# Antibody Fv designs against a 2-oxoglutarate dehydrogenase E2 component

The target is the 2-oxoglutarate dehydrogenase E2 component (dihydrolipoamide succinyltransferase) from Alicyclobacillaceae.

Target sequence: MDVKLPQLGDTVQECLVTSWLKQIGDSVTEGDGLLEVTTDKVTIEVPAEHSGILKEQFVKVGDRVLTDQLIARIESLI

Starting heavy (HC) and light (LC) variable domains, each numbered sequentially: VH: QVQLVQSGAEVKKPGSSVKVSCKVSGGTSSFIFINWVRQAPGQGLEWMGRIIPNHDITNYAQKFQGRVTITADESTSTAYMELSSLRSEDTAVYYCAREDFPTGETIWGQGTMVTVSS VL: DIQMTQSPSSLSASVGDRVTITCQASQDIVYYLNWYQHKPGKAPNLLISDATKLQTGVPSRFSGSGSGTHFTFTISSLQPEDIATYYCQHPYNADSQTFGQGTKLEIK

Backbone model:
Amino acid sequence: MDVKLPQLGDTVQECLVTSWLKQIGDSVTEGDGLLEVTTDKVTIEVPAEHSGILKEQFVKVGDRVLTDQLIARIESLI
Amino acid sequence: QVQLVQSGAEVKKPGSSVKVSCKVSGGTSSFIFINWVRQAPGQGLEWMGRIIPNHDITNYAQKFQGRVTITADESTSTAYMELSSLRSEDTAVYYCAREDFPTGETIWGQGTMVTVSS
Amino acid sequence: DIQMTQSPSSLSASVGDRVTITCQASQDIVYYLNWYQHKPGKAPNLLISDATKLQTGVPSRFSGSGSGTHFTFTISSLQPEDIATYYCQHPYNADSQTFGQGTKLEIK
């Protein structure tokens, strides 16, 4: 399951990755915070939309990221 | 108005270290990136790394990982770049550049010549 | 790391000529590409951000276009003060904000 950065606000086009809240290999429950991103005004946690195992992180702390950019992959548990 | 003033030119021996300062004055943005870029004679621009003081985030180019340290002192509005284990190939002009987030507006320092000679 | 490859490495043109420089990224960078002008003895100067956005105070003869992996920088009518080296850069990766190798522009 690919995870993409959601639209964070009508005028927000980019943000900065400030922290990963889950690491590769971690178990993830739907609704868990995956990573923390910030704009010039607000810091937001990006939630997991699916349960599973975090398999890949496609961005790192310090990256600038856009709406709909691929950020992670979660592998479903059986 | 934003200005970046760098420390003066330095002559260094191989194996030593250099620490270049970059004093940032002016400006009203609370969210900035301070980048370090160098240019060796006859070569292009080379990004070395940057610091994001507001979040205490530092990133380094892989080529310089382990030799470069970038810091900031908010009380003096000064950023620093220290490069260790100097070689003759490190002879270059070193620039700091301040980028406002998210506008992308960028202001550069005047450059600091570092000469590494035996 | 993302590599930026410029063409040509050097270029000689006459005043009034249209000048075109290209930059190719090793990965899709959408439109996140900057163009810099660097004159000897001066700091680099950002001309264009995000492939097409002309910076304040930059003359309208400068323009940029492209997206994905293929980008173009154009000077519509070359002026004597445009002698410089021009660089593309992708500024958005945390640990790789690679510049192209540069294009040295001279006046005939």

All structures and outcomes below are computational predictions, not laboratory measurements.

## The CDR3 loops and target Lys60 to Arg64

The first design combines HC S30R with LC N93R, and predicted binding shows no clear shift. HC Arg30 reaches target Lys41, where serine had no stable contact, and LC Arg93 turns a marginal contact with target Asp63 into a salt bridge. The cost of ordering and desolvating long, charged side chains may offset these additions. The starting Fv remains the template, the best design so far, on which edits are made and judged.

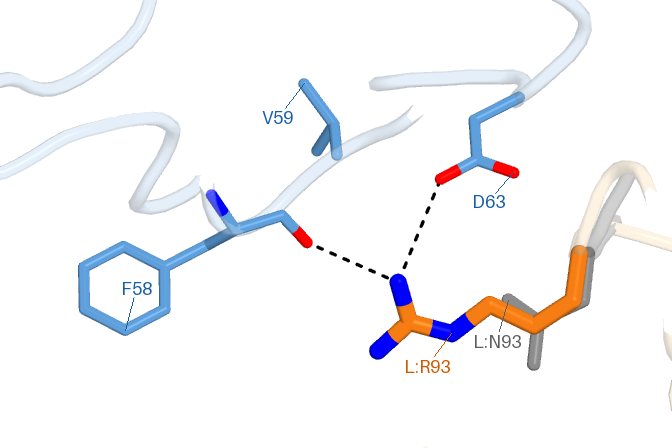
LC N93R near target Phe58, Val59 and Asp63, with the old side chain gray, the new one orange and target residues blue. Each close-up shows one of several predicted models, with close polar atoms joined by dashes; some don't hold up in repeat predictions, and the text doesn't count them.

In this binder, HC I57T with HC N59R reduces predicted binding. HC Arg59 keeps the hydrogen bond to the target Val61 backbone and adds a salt bridge to Asp63, but the smaller threonine gives up isoleucine's packing against target Thr18 and Val61. The pose shifts, and HC Ile52 leaves target Leu16. Lost packing plausibly outweighs the new charge pair.

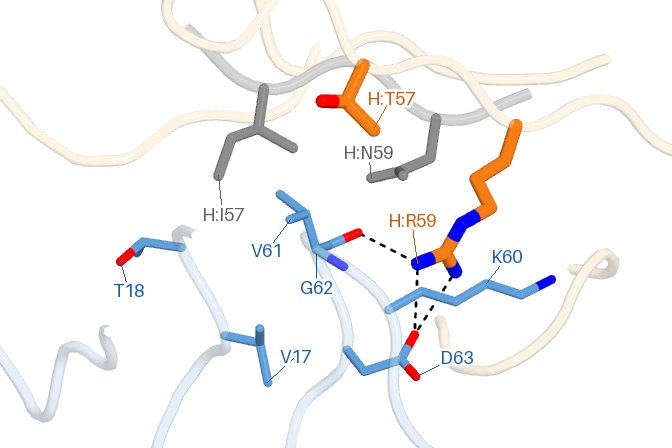
HC I57T and N59R with target Thr18, Lys60, Val61 and Asp63.

The predicted outcome for HC P102S, LC P91I and LC N93R, relative to the template, is a gain. HC Ser102 stays against target Asp40 and adds a hydrogen bond that proline cannot donate. LC Arg93 again pairs with target Asp63, while LC Ile91, like the proline, only grazes target Arg64. Nearby, LC Tyr32 settles against Arg64 and LC Tyr92 releases target Glu14. Since N93R brought no net benefit earlier, the proline replacements may matter, but neither is isolated. All three edits enter the template.

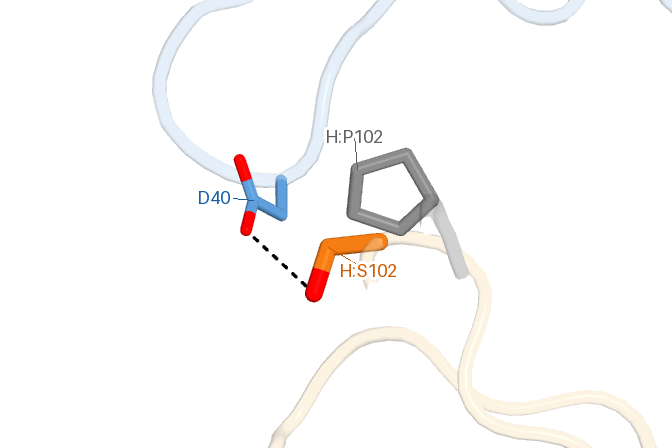
HC P102S beside target Asp40.

Here HC F101D with LC Y32I sharply lowers predicted binding. HC Phe101 covered target Cys15, Leu16 and Thr39; aspartate trades this for a salt bridge to target Arg64. LC Tyr32 hydrogen-bonded to target Glu14 and lay against Arg64 and Leu66, all of which isoleucine scarcely reaches. A charge pair appears to be poor compensation for these aromatic rings.

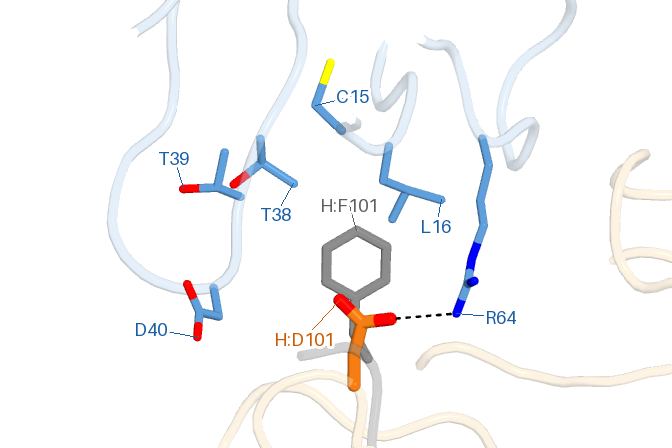
HC F101D with target Cys15, Leu16, Thr39 and Arg64.

For this binder, LC Y92V with LC R93L hinders modelled binding. LC Val92 makes a main-chain hydrogen bond with target Arg64, where tyrosine only brushed Asp63. Leucine, however, cannot keep the salt bridge from LC Arg93 to target Asp63, and LC Asp95 loses its packing against target Lys60. The acidic site seems better served by a cation than by a hydrocarbon.

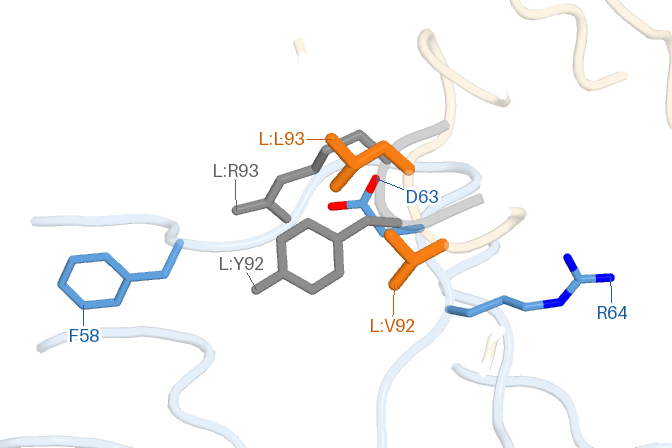
LC Y92V and R93L near target Phe58, Asp63 and Arg64.

With HC R50M, LC Y32V and LC D95E, predicted binding moves steeply downward. Methionine lacks the donor group through which HC Arg50 bonded to the target Gly62 backbone. LC Val32 loses tyrosine's hydrogen bond to target Glu14 and most of its contact with Arg64 and Leu66. LC Glu95 preserves the salt bridge to target Lys60, so the other two edits are the likelier causes.

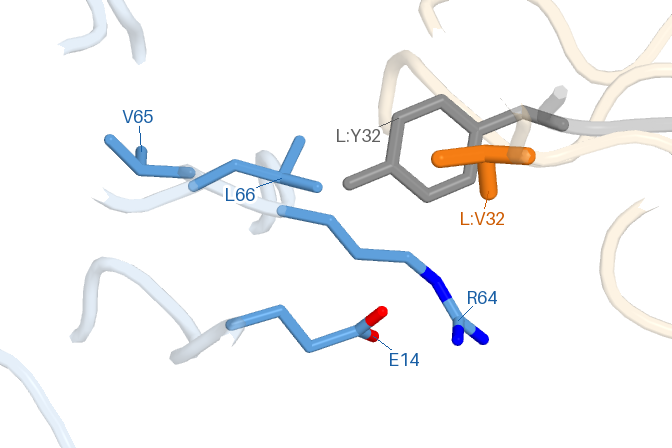
LC Y32V with target Glu14, Arg64 and Leu66.

## CDR-H1, CDR-H2 and the surface around target Leu16

In this binder, HC F33I, HC N59H and LC V30W greatly reduce predicted binding. HC Ile33 hardly reaches target Leu16, on which phenylalanine rested. HC His59 retains the bond to the target Val61 backbone, and LC Trp30 gains packing against target Leu66 and Gln69. That extra surface apparently cannot repay weaker cover of Leu16, along with lost packing of LC Ala94 and Asp95 against target Asp63 and Lys60.

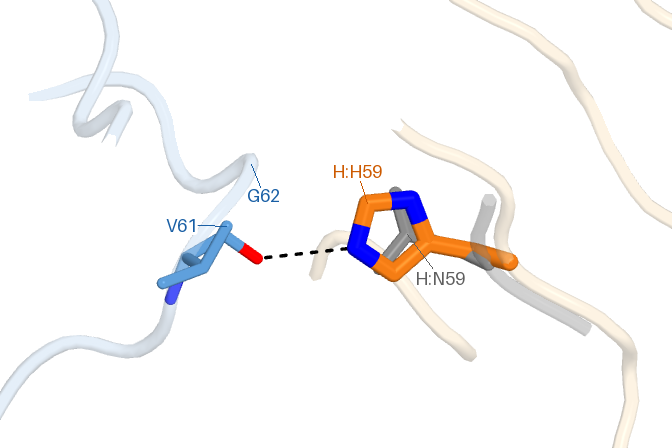
HC N59H beside target Val61 and Gly62.

Against the template, the computed outcome for HC S30R with HC F31I is a gain. HC Arg30, replacing an unengaged serine, hydrogen-bonds to target Thr38, Thr43 and the Thr39 backbone, and lies along Asp40, Lys41 and Val42. HC Ile31 keeps phenylalanine's contacts with target Thr38 and Thr39 but not Leu16 or Asp40. Beside HC Phe31 in the first design, the same arginine reached only Lys41, so a smaller neighbor may give it access to this loop. Both edits are carried forward.

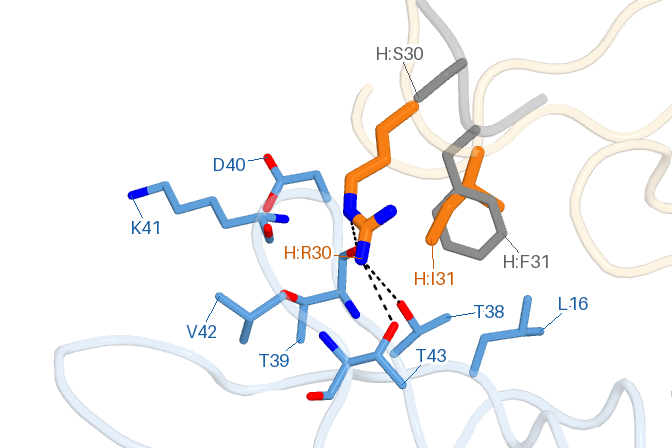
HC S30R and F31I with target Leu16 and Thr38 to Thr43.

Here HC I52R with HC I57W lowers predicted binding markedly. HC Arg52 abandons isoleucine's contact with target Leu16 and merely skims Thr18. HC Trp57 covers target Leu16, Val61 and Gly62 but loses Thr18, as does HC His55. Charge and added bulk probably fit poorly where compact aliphatic side chains met a largely nonpolar surface.

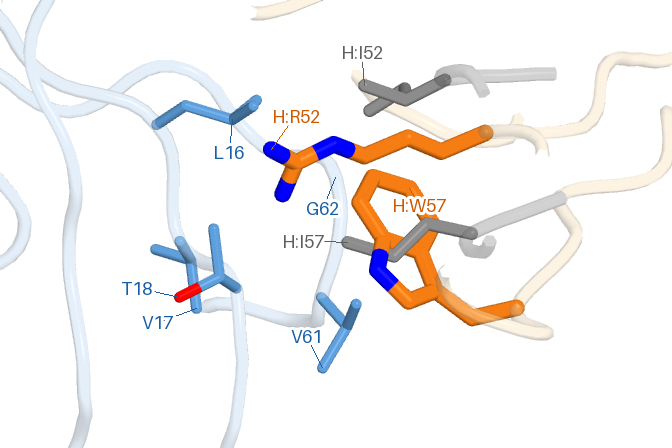
HC I52R and I57W with target Leu16, Thr18, Val61 and Gly62.

For this binder, HC H55Q with HC E99W is predicted to hinder binding. Glutamine makes only glancing contacts where the histidine ring rested on target Thr18. HC Trp99 lies against target Arg64 but cannot balance its charge as glutamate did. LC Asp50 takes up a salt bridge to Arg64, apparently without making good the losses.

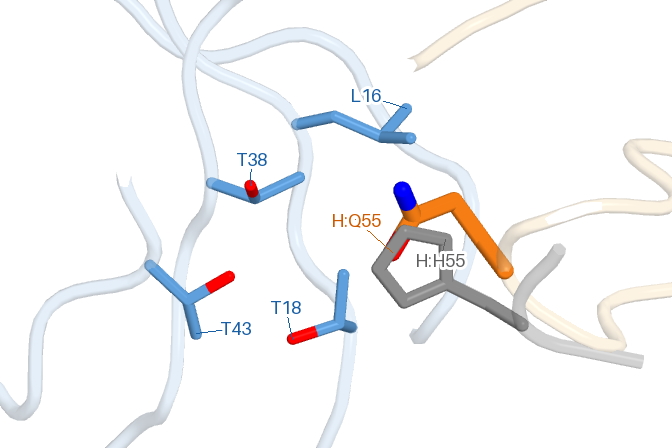
HC H55Q near target Leu16, Thr18 and Thr38.

## Partners of target Gly62, Asp63 and Arg64

For HC F101D with LC R93G, the predicted direction of binding is strongly downward. HC Asp101 again pairs with target Arg64, but forfeits the ring's packing over Glu14, Cys15 and Leu16 and puts a negative charge near Glu14. Glycine removes the salt bridge to target Asp63. Both designs containing F101D fare badly, which suggests a need for nonpolar cover here, although the edit is never made alone.

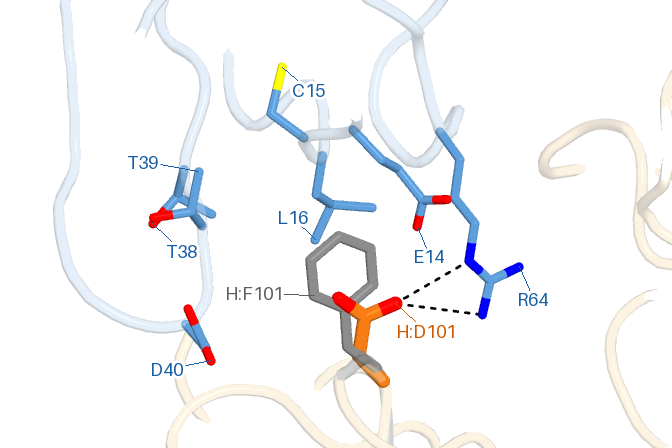
HC F101D with target Glu14, Cys15, Leu16 and Arg64.

In this binder, HC E99Y with LC A94N severely reduces modelled binding. No reliable pose emerges, so the new contacts are unknown. In the template, HC Glu99 pairs with target Arg64, and LC Ala94 fits against Gly62 and Asp63, bonding to the latter through its backbone. Losing the charge and crowding a small site are both possible causes.

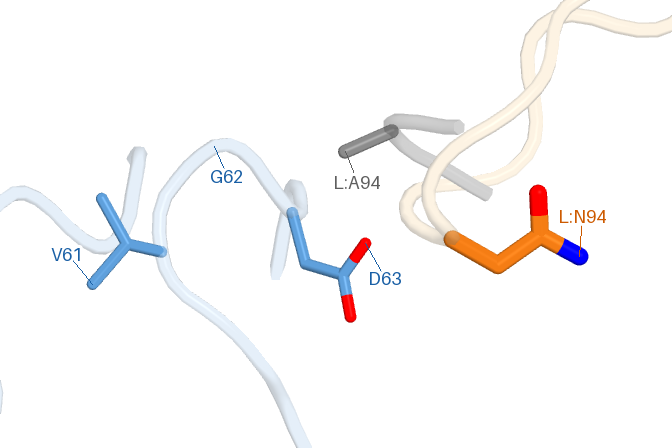
LC A94N, overlaid on the template's pose, near target Val61, Gly62 and Asp63.

The predicted outcome for HC R50S with LC D50W, compared with the template, is a large loss. This complex also cannot be placed with confidence. Serine is presumably too short to reach the target Gly62 backbone as arginine did, and tryptophan may crowd target Arg64, which LC Asp50 only lightly touched.

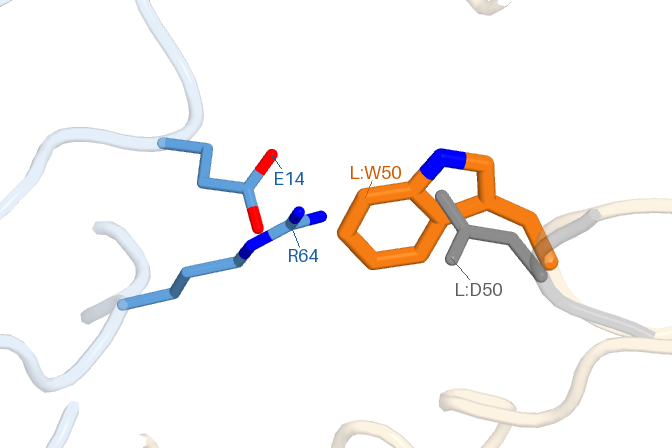
LC D50W, overlaid on the template's pose, near target Glu14 and Arg64.

Here HC F33W with HC R50K lowers expected binding. HC Trp33 keeps the contact with target Leu16 and extends to Arg64, whose salt bridge passes from HC Glu99 to LC Asp50, itself now close to the like-charged target Glu14. HC Lys50 conserves arginine's charge but loses the bond to target Gly62, suggesting that the reach and geometry of the guanidinium group matter.

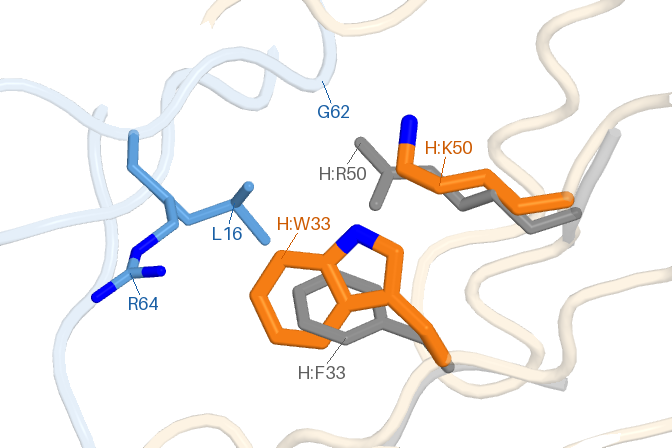
HC F33W and R50K with target Leu16, Gly62 and Arg64.

## The heavy chain beside target Thr18 and Thr38

For this binder, HC I31T, HC R50T and LC D95W strongly hinder predicted binding. HC Thr31 loses isoleucine's packing against target Thr38 and Thr39, HC Thr50 no longer reaches target Gly62, and LC Trp95 touches target Lys60 without the former salt bridge. HC Arg30 and Asn59 also lose hydrogen bonds, so the disruption seems to spread beyond the edited sites.

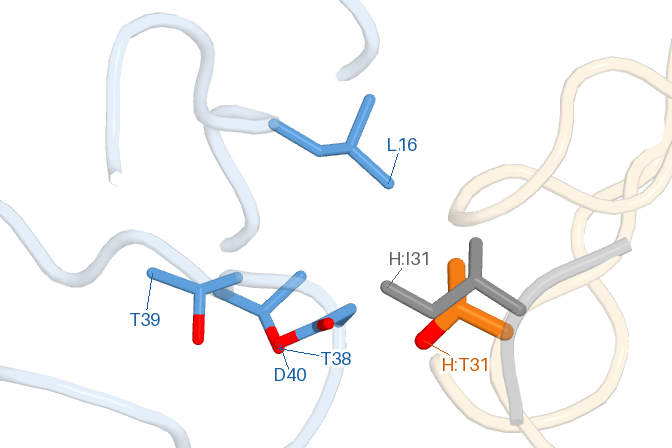
HC I31T near target Leu16, Thr38, Thr39 and Asp40.

With HC N54T and HC H55F, predicted binding moves upward. HC Phe55 spans target Thr18 and Thr38, where histidine rested on Thr18 alone; a larger, nonpolar ring plausibly suits the threonine methyl groups. HC Arg30 also gains hydrogen bonds to the backbone of target Asp40 and Val42. Neither residue at HC position 54 makes a lasting contact, though an effect on loop shape is possible. Both edits are kept.

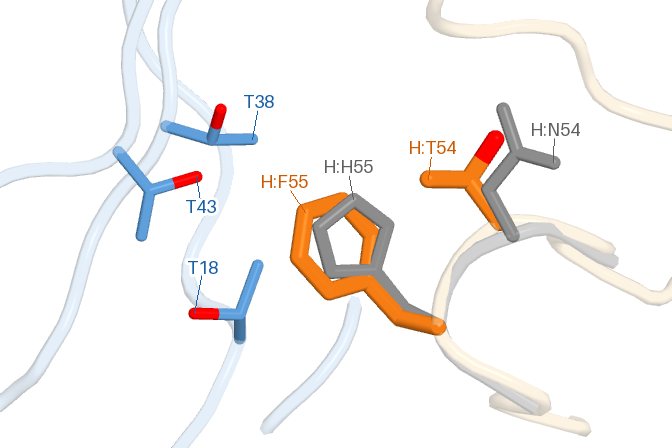
HC N54T and H55F with target Thr18, Thr38 and Thr43.

## The interface as a whole

The best design carries HC S30R, F31I, N54T, H55F and P102S with LC P91I and N93R. It is predicted to bind far better than the starting Fv, through a confidently modelled interface.

Final sequences: VH: QVQLVQSGAEVKKPGSSVKVSCKVSGGTSRIIFINWVRQAPGQGLEWMGRIIPTFDITNYAQKFQGRVTITADESTSTAYMELSSLRSEDTAVYYCAREDFSTGETIWGQGTMVTVSS VL: DIQMTQSPSSLSASVGDRVTITCQASQDIVYYLNWYQHKPGKAPNLLISDATKLQTGVPSRFSGSGSGTHFTFTISSLQPEDIATYYCQHIYRADSQTFGQGTKLEIK

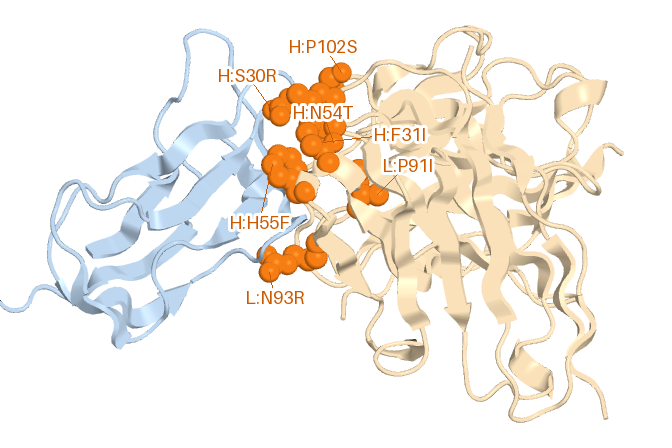
The final complex, with the target pale blue, the binder pale orange and side chains that differ from the start as orange spheres.

Because the edits come in groups, preferences at single positions are inferences. The predictions favor nonpolar cover over target Leu16, Thr18, Thr38 and Val61, from aromatic rings at HC 33, 55 and 101 and compact aliphatic side chains at HC 31, 52 and 57. They also favor LC Tyr32 against target Arg64 and Leu66.

Around this patch, they favor arginines that bond to target backbone: HC Arg30 along Thr39 to Val42, and HC Arg50 at Gly62. HC Asn59 similarly holds the Val61 backbone. Target Lys60, Asp63 and Arg64 are best met by the opposite charges of LC Asp95, LC Arg93 and HC Glu99, respectively, while small residues appear to suit LC 94 and HC 102.

The predictions argue against putting charge on the nonpolar patch, shrinking HC Phe33, HC Phe101 or LC Tyr32, replacing HC Arg50 even with lysine, and exchanging salt-bridging residues for bulky aromatics. A new salt bridge is unlikely to help if it costs established packing.